The target is a SipL SPOCS domain-containing protein from Clostridia. The binding site lies mostly on its beta strands, where aromatic and aliphatic side chains sit among acidic ones, with a few loop residues nearby.

Target sequence: MPKKCFGDNVGDEMCPGEGDVISFHIQTTLSGLLDIPLQKPPKEEIFDSTHEIDITKLKSITVARPQGKKVLVTGTFMAGIEYLAKTEEQTVHFFHSDIPFQVLIKDNDGTMLDLDFDLNEYIAHVCVEHEEYQQVDERTIAYEVVLLIWLQRKDN

The starting design, a 69-residue minibinder: MYTLKGKSGRKVAVAKEQLKEFISDIYDFFSKRKSKQSSANLELYDEDGNFMSTIKTKEQAKKILEELQ

Co-folded model of the target and the binder:
């Protein structure tokens, strides 16, 4: 059998809908500081923001205590900040910063994934439940992001 | 002066040379994207005040750069 390629099971950024069953999931909080690169001018204020999420690793692992499976999800939350410079012209600039994350989906609401769990039957999605940026000073922005990472069972 | 319009309807004026740099940076950001869906919410207006493009995809960003040449 050919090896599974990374990304075959990675879906678009998507939050579960009202009728979706979230069988396997984990929430994680990303927080910290973004620094405007030195080659960019200092900031007066944030104008807008955007993001992109990239899952770079999605694999199941077998564990022994207790015996079962867990799902390792590694990715990057890429924050893009559009800001007005602290200059006489108040020019607009863009910078981005990559915020890595790694999480372990350990169970289905407390029930360990058994050895029959097959990650290939699922598609991984990231849902951005909260995204907030606060100005700290002219080169520093605080961020708080809440991600829900969840597995959607493939139909068939 | 070009105009960028953000999520809240807020507008900022941008000189052509600064706009080239801004769009080039956001093009690079969009080029790392694997998803075709976009959370971007910027609009661009030309020097006459006419709507020129949204800025949601790398293709839109590339087209804007070509028009600014």
């Amino acid at each position: 059998m050919p090896k599974k390629c990374f990304g075959d099971n990675v879906g678009d950024e998507m939050c579960p809908g009202e009728g979706d069953v979230i069988s396997f999931h984990i929430q994680t909080t990303l927080s910290g500081l973004l620094d405007i690169p030195l080659q960019k001018p200092p900031k007066e204020e944030i104008f807008d923001s955007t993001h992109e999420i990239d899952i770079t690793k999605l694999k199941s692992i077998t564990v022994a205590r207790p015996q079962g499976k867990k799902v390792l999800v590694t990715g990057t939350f890429m924050a893009g900040i559009e800001y007005l410079a602290k200059t006489e012209e108040q020019t607009v600039h863009f910078f981005h910063s990559d915020i890595p994350f790694q999480v372990l989906i350990k169970d289905n609401d407390g029930t360990m994934l058994d050895l029959d769990f097959d990650l290939n039957e699922y598609i991984a999605h990231v849902c951005v439940e909260h995204e907030e940026y606060q100005q700290v000073d002219e080169r520093t922005i605080a961020y708080e992001v809440v991600l829900l990472i969840w597995l959607q069972r493939k139909d068939n | 002066m070009y105009t960028l319009k953000g999520k809240s309807g807020r507008k900022v004026a941008v000189a052509k040379e600064q706009l080239k740099e801004f769009i080039s940076d956001i093009y690079d950001f969009f080029s790392k994207r694997k998803s075709k869906q976009s959370s971007a919410n910027l609009e661009l207006y030309d020097e006459d005040g006419n709507f020129m493009s949204t800025i949601k995809t790398k293709e839109q960003a590339k087209k804007i750069l070509e028009e600014l040449q």

All structures and outcomes here are model predictions, so experiments might tell a different story.

At the start, the binder's first two strands cover target F47, L84 and V92, its first helix lies across target F94, and the following loop runs past target T50 to E52. Each step mutates the current lead, meaning the best design so far, and is compared with it.

## Step 1: S39R

S39R ranks about the same as the starting design. In the binder's loop, S39 hydrogen bonds to target T50 and the backbone of H51. Arginine gives up those bonds but still rests against H51 and reaches target E13 for a salt bridge. The trade seems roughly even, and serine stays.

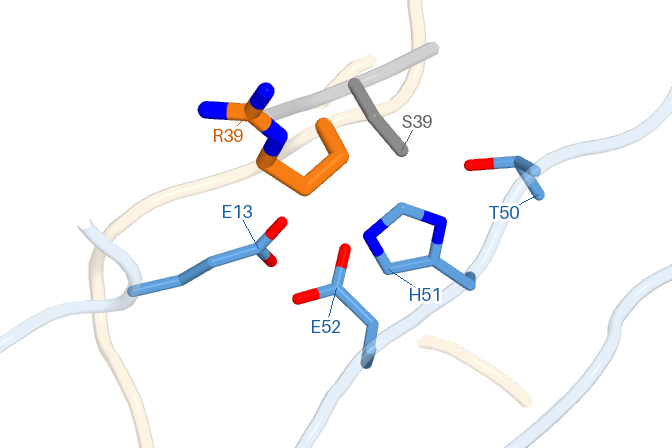
S39R beside target E13, T50, H51 and E52, with the old side chain in gray, the new one in orange and target residues in blue. Each close-up shows one of several predicted models, with close polar atoms joined by dashes; the text follows the consensus of the predictions, so the two can differ.

## Step 2: V12Y, S35Y and S39D

Together, V12Y, S35Y and S39D rank far worse and are dropped. On the binder's second strand, Y12 keeps valine's contacts with target F47 and L84 and adds V92. Loop residue S35 only grazes target E52, whereas Y35 lies against target V10. D39 loses serine's hydrogen bonds and puts a negative charge near target E13, and binder A40 loses its backbone bond to target T50. Repulsion and lost bonds are plausible causes, but no mutation can be singled out.

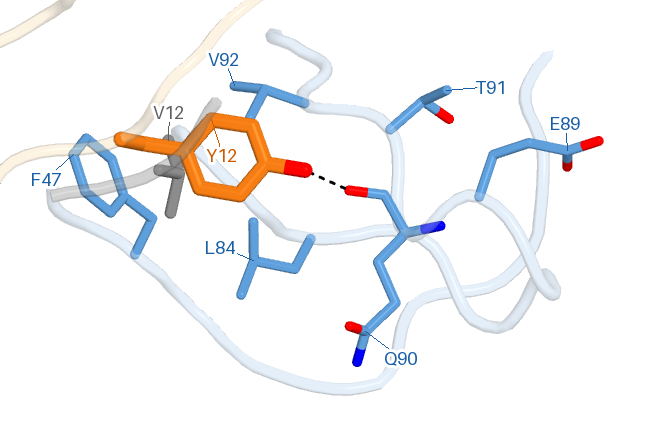
V12Y with target F47, L84 and the stretch from E89 to V92.

## Step 3: R10K

With R10K, the ranking hardly moves. Both side chains at this second-strand position form a salt bridge with target E45 and lie along target F47. A positive charge on a long aliphatic stem appears to serve in either form. The current lead keeps arginine.

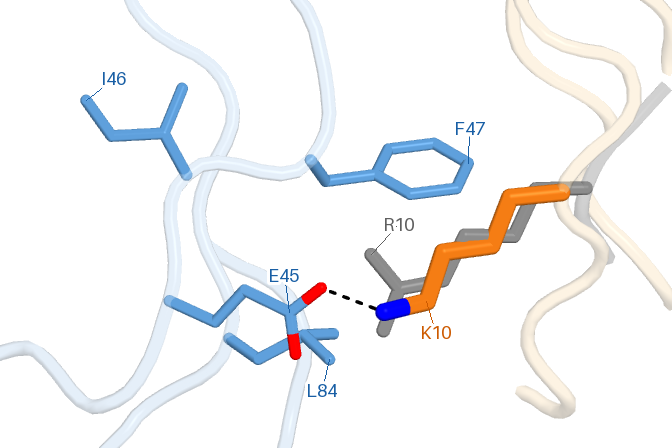
R10K next to target E45, I46, F47 and L84.

## Step 4: S39N

S39N ranks level with the current lead and is not adopted. Asparagine preserves the loop's hydrogen bonds to target T50 and the H51 backbone, and adds bonds to the side chains of target E13 and H51. Extra polar contacts need not be a net gain, perhaps because these groups must give up bonds to water first.

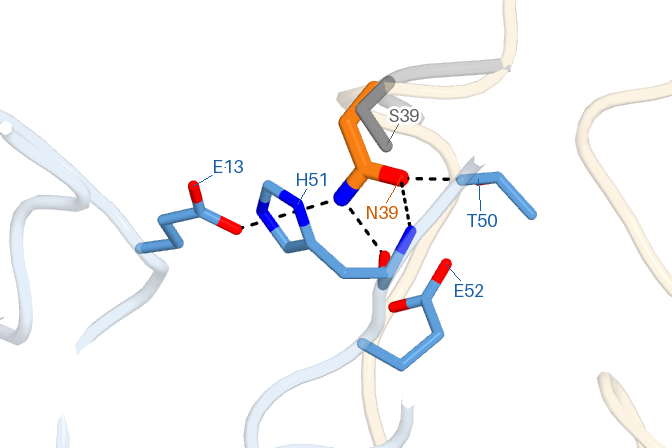
S39N among target E13, T50, H51 and E52.

## Step 5: N41Q

N41Q leaves the ranking essentially unchanged. Neither amide makes a lasting contact with the target from this loop position, so one more methylene presumably has little to act on. N41 remains.

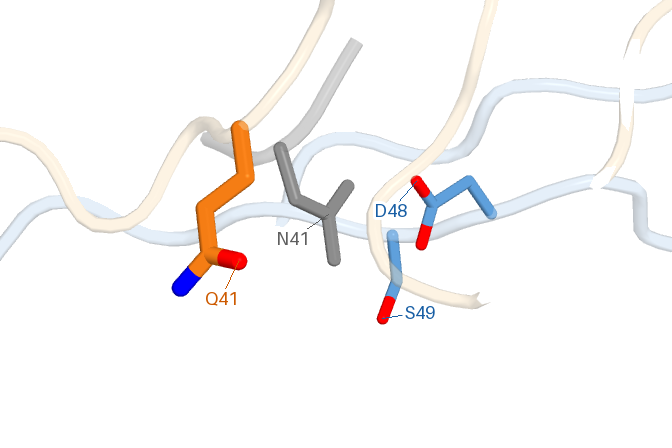
N41Q near target D48 and S49.

## Step 6: D25I

D25I ranks far worse than the current lead. From the binder's first helix, D25 forms a salt bridge with target K40 while touching target F94. Isoleucine retains the F94 contact but cannot pair with lysine. A hydrophobic side chain beside an aromatic ring apparently does not make up for the missing charge, and aspartate stays.

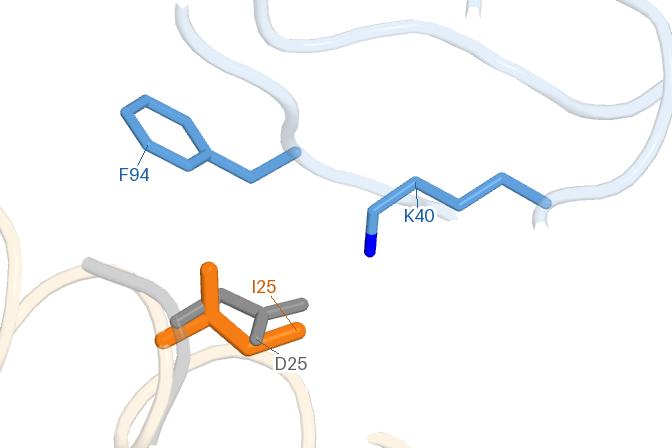
D25I with target K40 and F94.

## Step 7: E21K, F29Y and L42I

The combination of E21K, F29Y and L42I ranks worse and is set aside. Reversing the charge at helix position 21 removes a salt bridge to target K40. Further along the helix, F29 nestles among target T50, H51, E52, M78, A79, G80, F94 and H96. Tyrosine hydrogen bonds to the backbones of E52 and M78, but loses touch with H51, A79 and G80.

In the binder's loop, I42 meets target E82 as leucine does, and R33 picks up target M78. Either the lost salt bridge or the altered seating of the ring could be responsible, and this step cannot separate them.

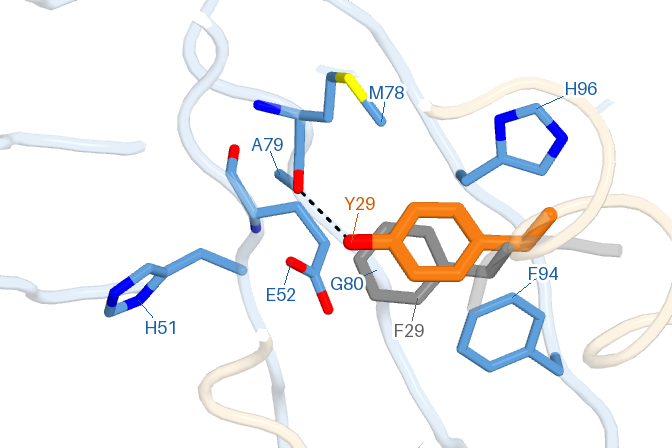
F29Y surrounded by target H51, E52, M78, A79, G80, F94 and H96.

## Step 8: V12S

V12S ranks worse, so valine is retained. V12 spans target F47 and L84 from the second strand, while serine reaches only F47. Binder R10 gains some packing against target E45, but a small polar residue at position 12 probably leaves this hydrophobic patch poorly covered.

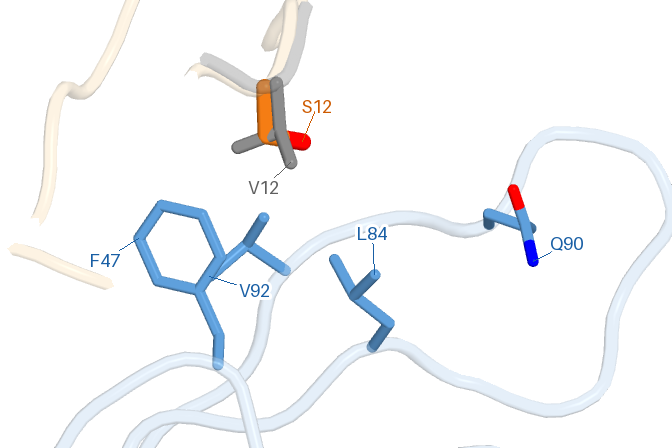
V12S facing target F47, L84, Q90 and V92.

## Step 9: G6W, D25W and S39R

A variant carrying G6W, D25W and S39R ranks far worse and is discarded. It cannot be placed reliably on the target, so its contacts are unknown. In the current lead, first-strand G6 skims target F47 and D48, D25 pairs with target K40, and S39 bonds to target T50 and H51. S39R alone is neutral, which casts suspicion on the tryptophans: one removes the charge at position 25, and either could be too bulky.

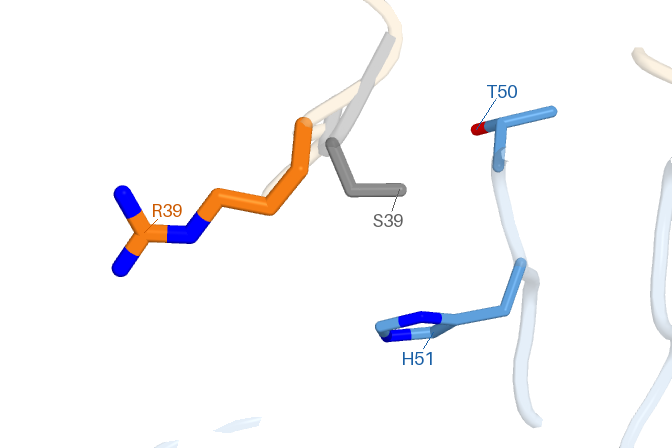
S39R near target T50 and H51, with the variant laid onto the earlier design's pose.

## Step 10: D25N

On its own, D25N ranks far worse. Asparagine is nearly the same size as aspartate and still touches target F94, yet the salt bridge to target K40 is gone. Read alongside D25I, this strongly suggests that the negative charge is what counts here. The starting design is still the current lead.

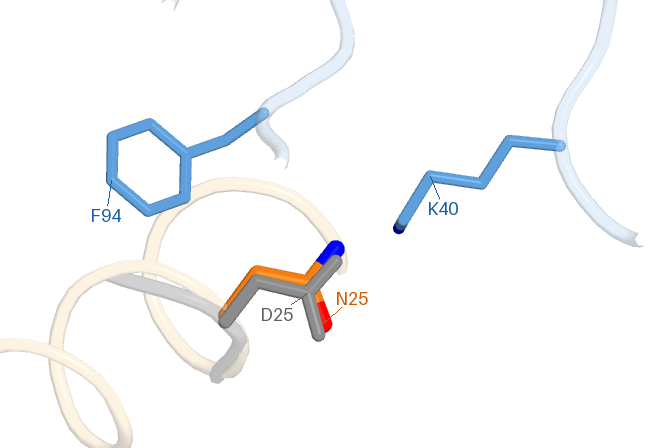
D25N beside target K40 and F94.

## Step 11: K32S

K32S makes no real difference to the ranking and is not kept. Shortening this loop residue removes its contact with target H96. Meanwhile binder R33 gains target M78, and binder F29 loses target G80. The lysine's contact looks dispensable, or at least easy to offset.

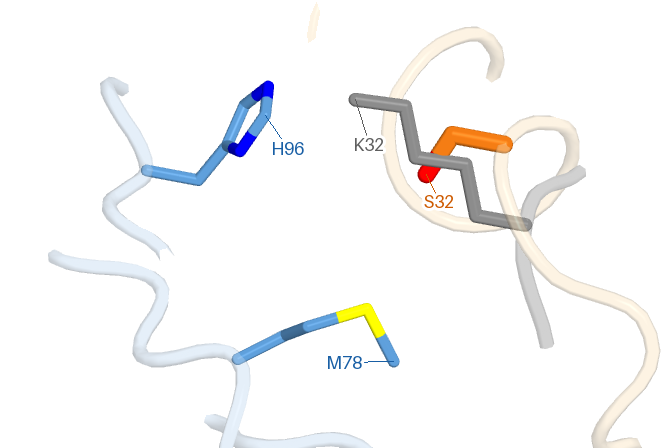
K32S with target M78 and H96.

## Step 12: G6N, Q18N and R33P

G6N, Q18N and R33P together rank better, and all three pass into the current lead. Where glycine only skims the surface, N6 sits against target F47 and D48 and hydrogen bonds to the F47 backbone. On the helix, N18 keeps glutamine's contact with target T91 and adds a bond to the backbone of target V92. P33 gives up arginine's salt bridge to target E52 and just brushes target D54 and M78.

The binder's loop also adjusts. S38 meets target E52, S39 bonds to target T50 and H51 through its backbone instead of its side chain, and A40 loses its bond to T50. The asparagines may help by satisfying exposed backbone groups, and proline may stiffen the loop, but the credit belongs to the set.

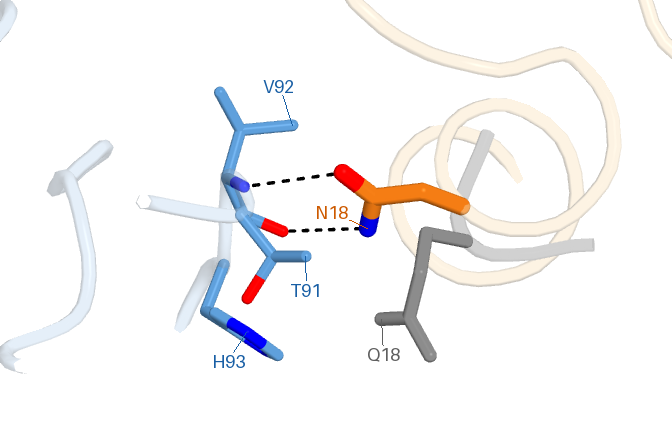
Q18N alongside target T91, V92 and H93.

## Step 13: L4K

Against the updated lead, L4K ranks far worse and is rejected. L4, on the first strand, now contacts target F47 and V92. Lysine keeps F47 but leaves V92 and forms a salt bridge with target E82. Binder N6 shifts toward target E45, losing its F47 backbone bond and its D48 contact, and binder K7 loses its backbone bond to D48.

Further salt bridges appear, from binder R10 to target E44 and from binder E21 to target K40. They seem a poor exchange for hydrophobic packing and the nearby hydrogen bonds.

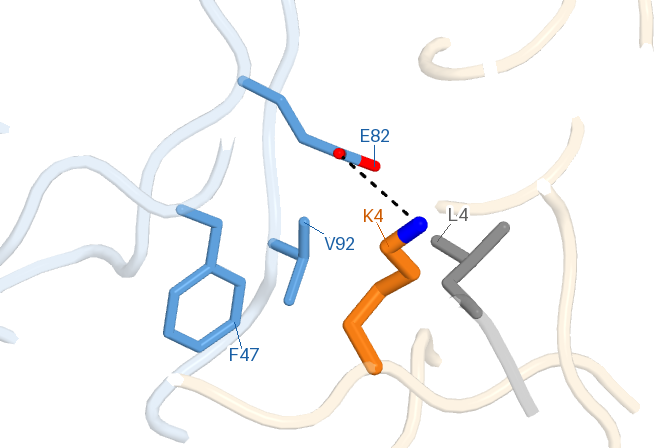
L4K with target F47, E82 and V92.

## Step 14: L4T

L4T also ranks far worse, leaving leucine in place. Threonine still touches target F47 and V92, so its own contacts do not explain the drop. Elsewhere, binder N18 loses its bond to target V92, and binder K7 and S38 lose packing against target D48 and E52, respectively. K7 gains a bond to the target S49 backbone, and binder E21 pairs with target K40. Both mutations at position 4 fit the inference that it needs a sizeable nonpolar side chain.

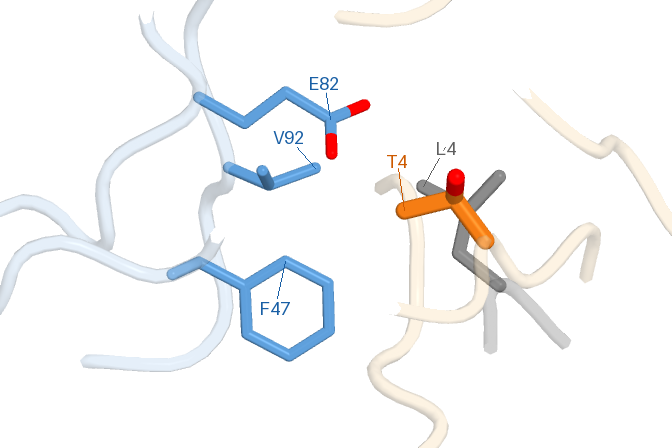
L4T facing target F47, E82 and V92.

## Step 15: Q37Y

Q37Y ranks better and joins the current lead. Glutamine at this loop position hardly reaches target D12 and E13, whereas tyrosine lies against E13. The side chain of binder S39 regains its bond to the target H51 backbone. In return, binder K32 loses target M78 and a salt bridge to target D98, and binder S38 leaves target E52. The broad ring may settle the loop by resting on the aliphatic part of E13.

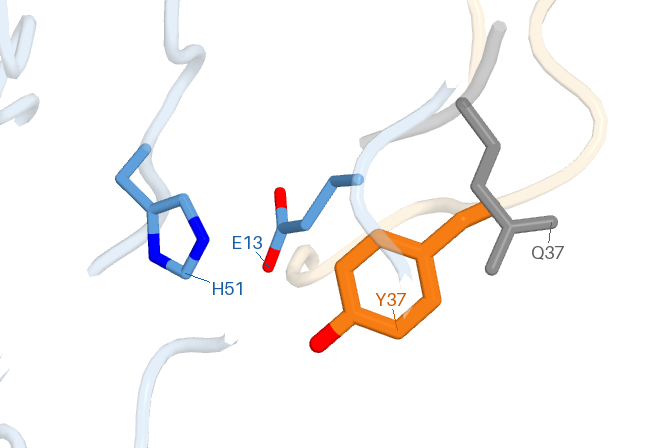
Q37Y near target E13 and H51, with the old binder laid onto the new pose.

## Step 16: K7Q, I26Y and F29G

With K7Q, I26Y and F29G, the design ranks far worse, and none is carried forward. No dependable pose emerges, so only the old contacts offer clues. Binder K7 touches target D48 and bonds to it through the backbone, I26 leans on target F94, and F29 fills the hollow around target M78 to G80. Removing that ring is a likely culprit, especially as glycine also tends to destabilize helices, but the other two mutations may contribute.

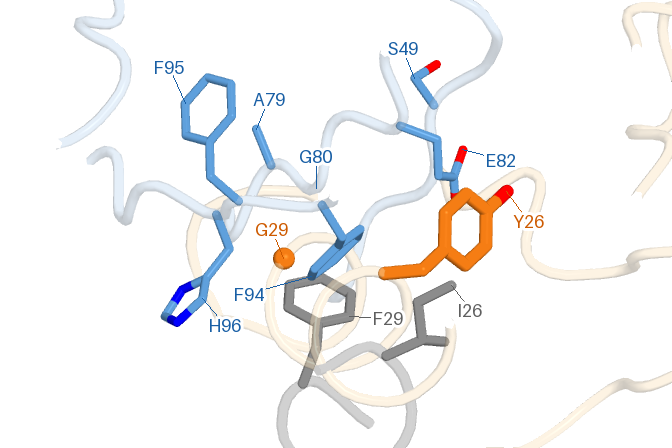
F29G and I26Y with target S49, A79, G80, E82 and F94 to H96, the variant laid onto the earlier design's pose.

## The final design and its interface

The best design overall comes from step 15 and carries G6N, Q18N, R33P and Q37Y. It ranks far better than the start, and its interface is predicted with confidence.

Final sequence: MYTLKNKSGRKVAVAKENLKEFISDIYDFFSKPKSKYSSANLELYDEDGNFMSTIKTKEQAKKILEELQ

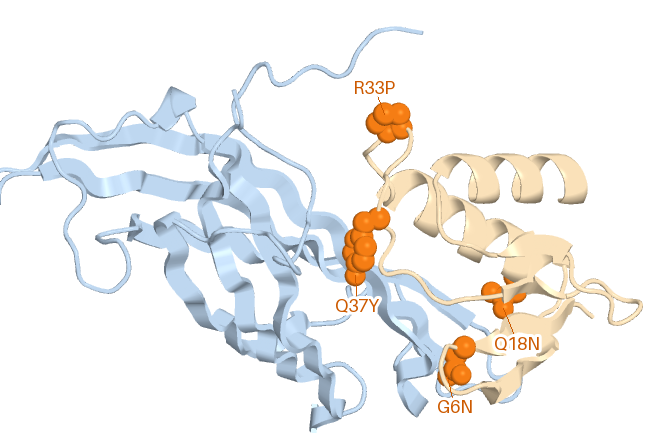
The whole final complex, with the target in pale blue, the binder in pale orange and side chains that differ from the start as orange spheres.

The predictions favor a binder that covers two hydrophobic areas. On the strands, leucine at 4 and valine at 12 cover target F47, L84 and V92, with V14 alongside. On the helix, F22, I26 and F29 surround target F94, and F29 reaches toward target M78 to G80, although no single mutation tests these three. Position 25 calls for a negative charge facing target K40, while position 10 takes either arginine or lysine opposite target E45.

Around that core, the predictions favor tyrosine at 37 against target E13 and, as a set, proline at 33 with asparagines at 6 and 18 that bond to the target's backbone. Binder positions 32, 39 and 41 tolerate the polar mutations tried singly. The things to avoid are polar or charged residues at 4, a small polar residue at 12 and loss of the charge at 25. On the weaker evidence of combined mutations, the predictions also disfavor removing the ring at 29 or placing an acid at 39, close to target E13.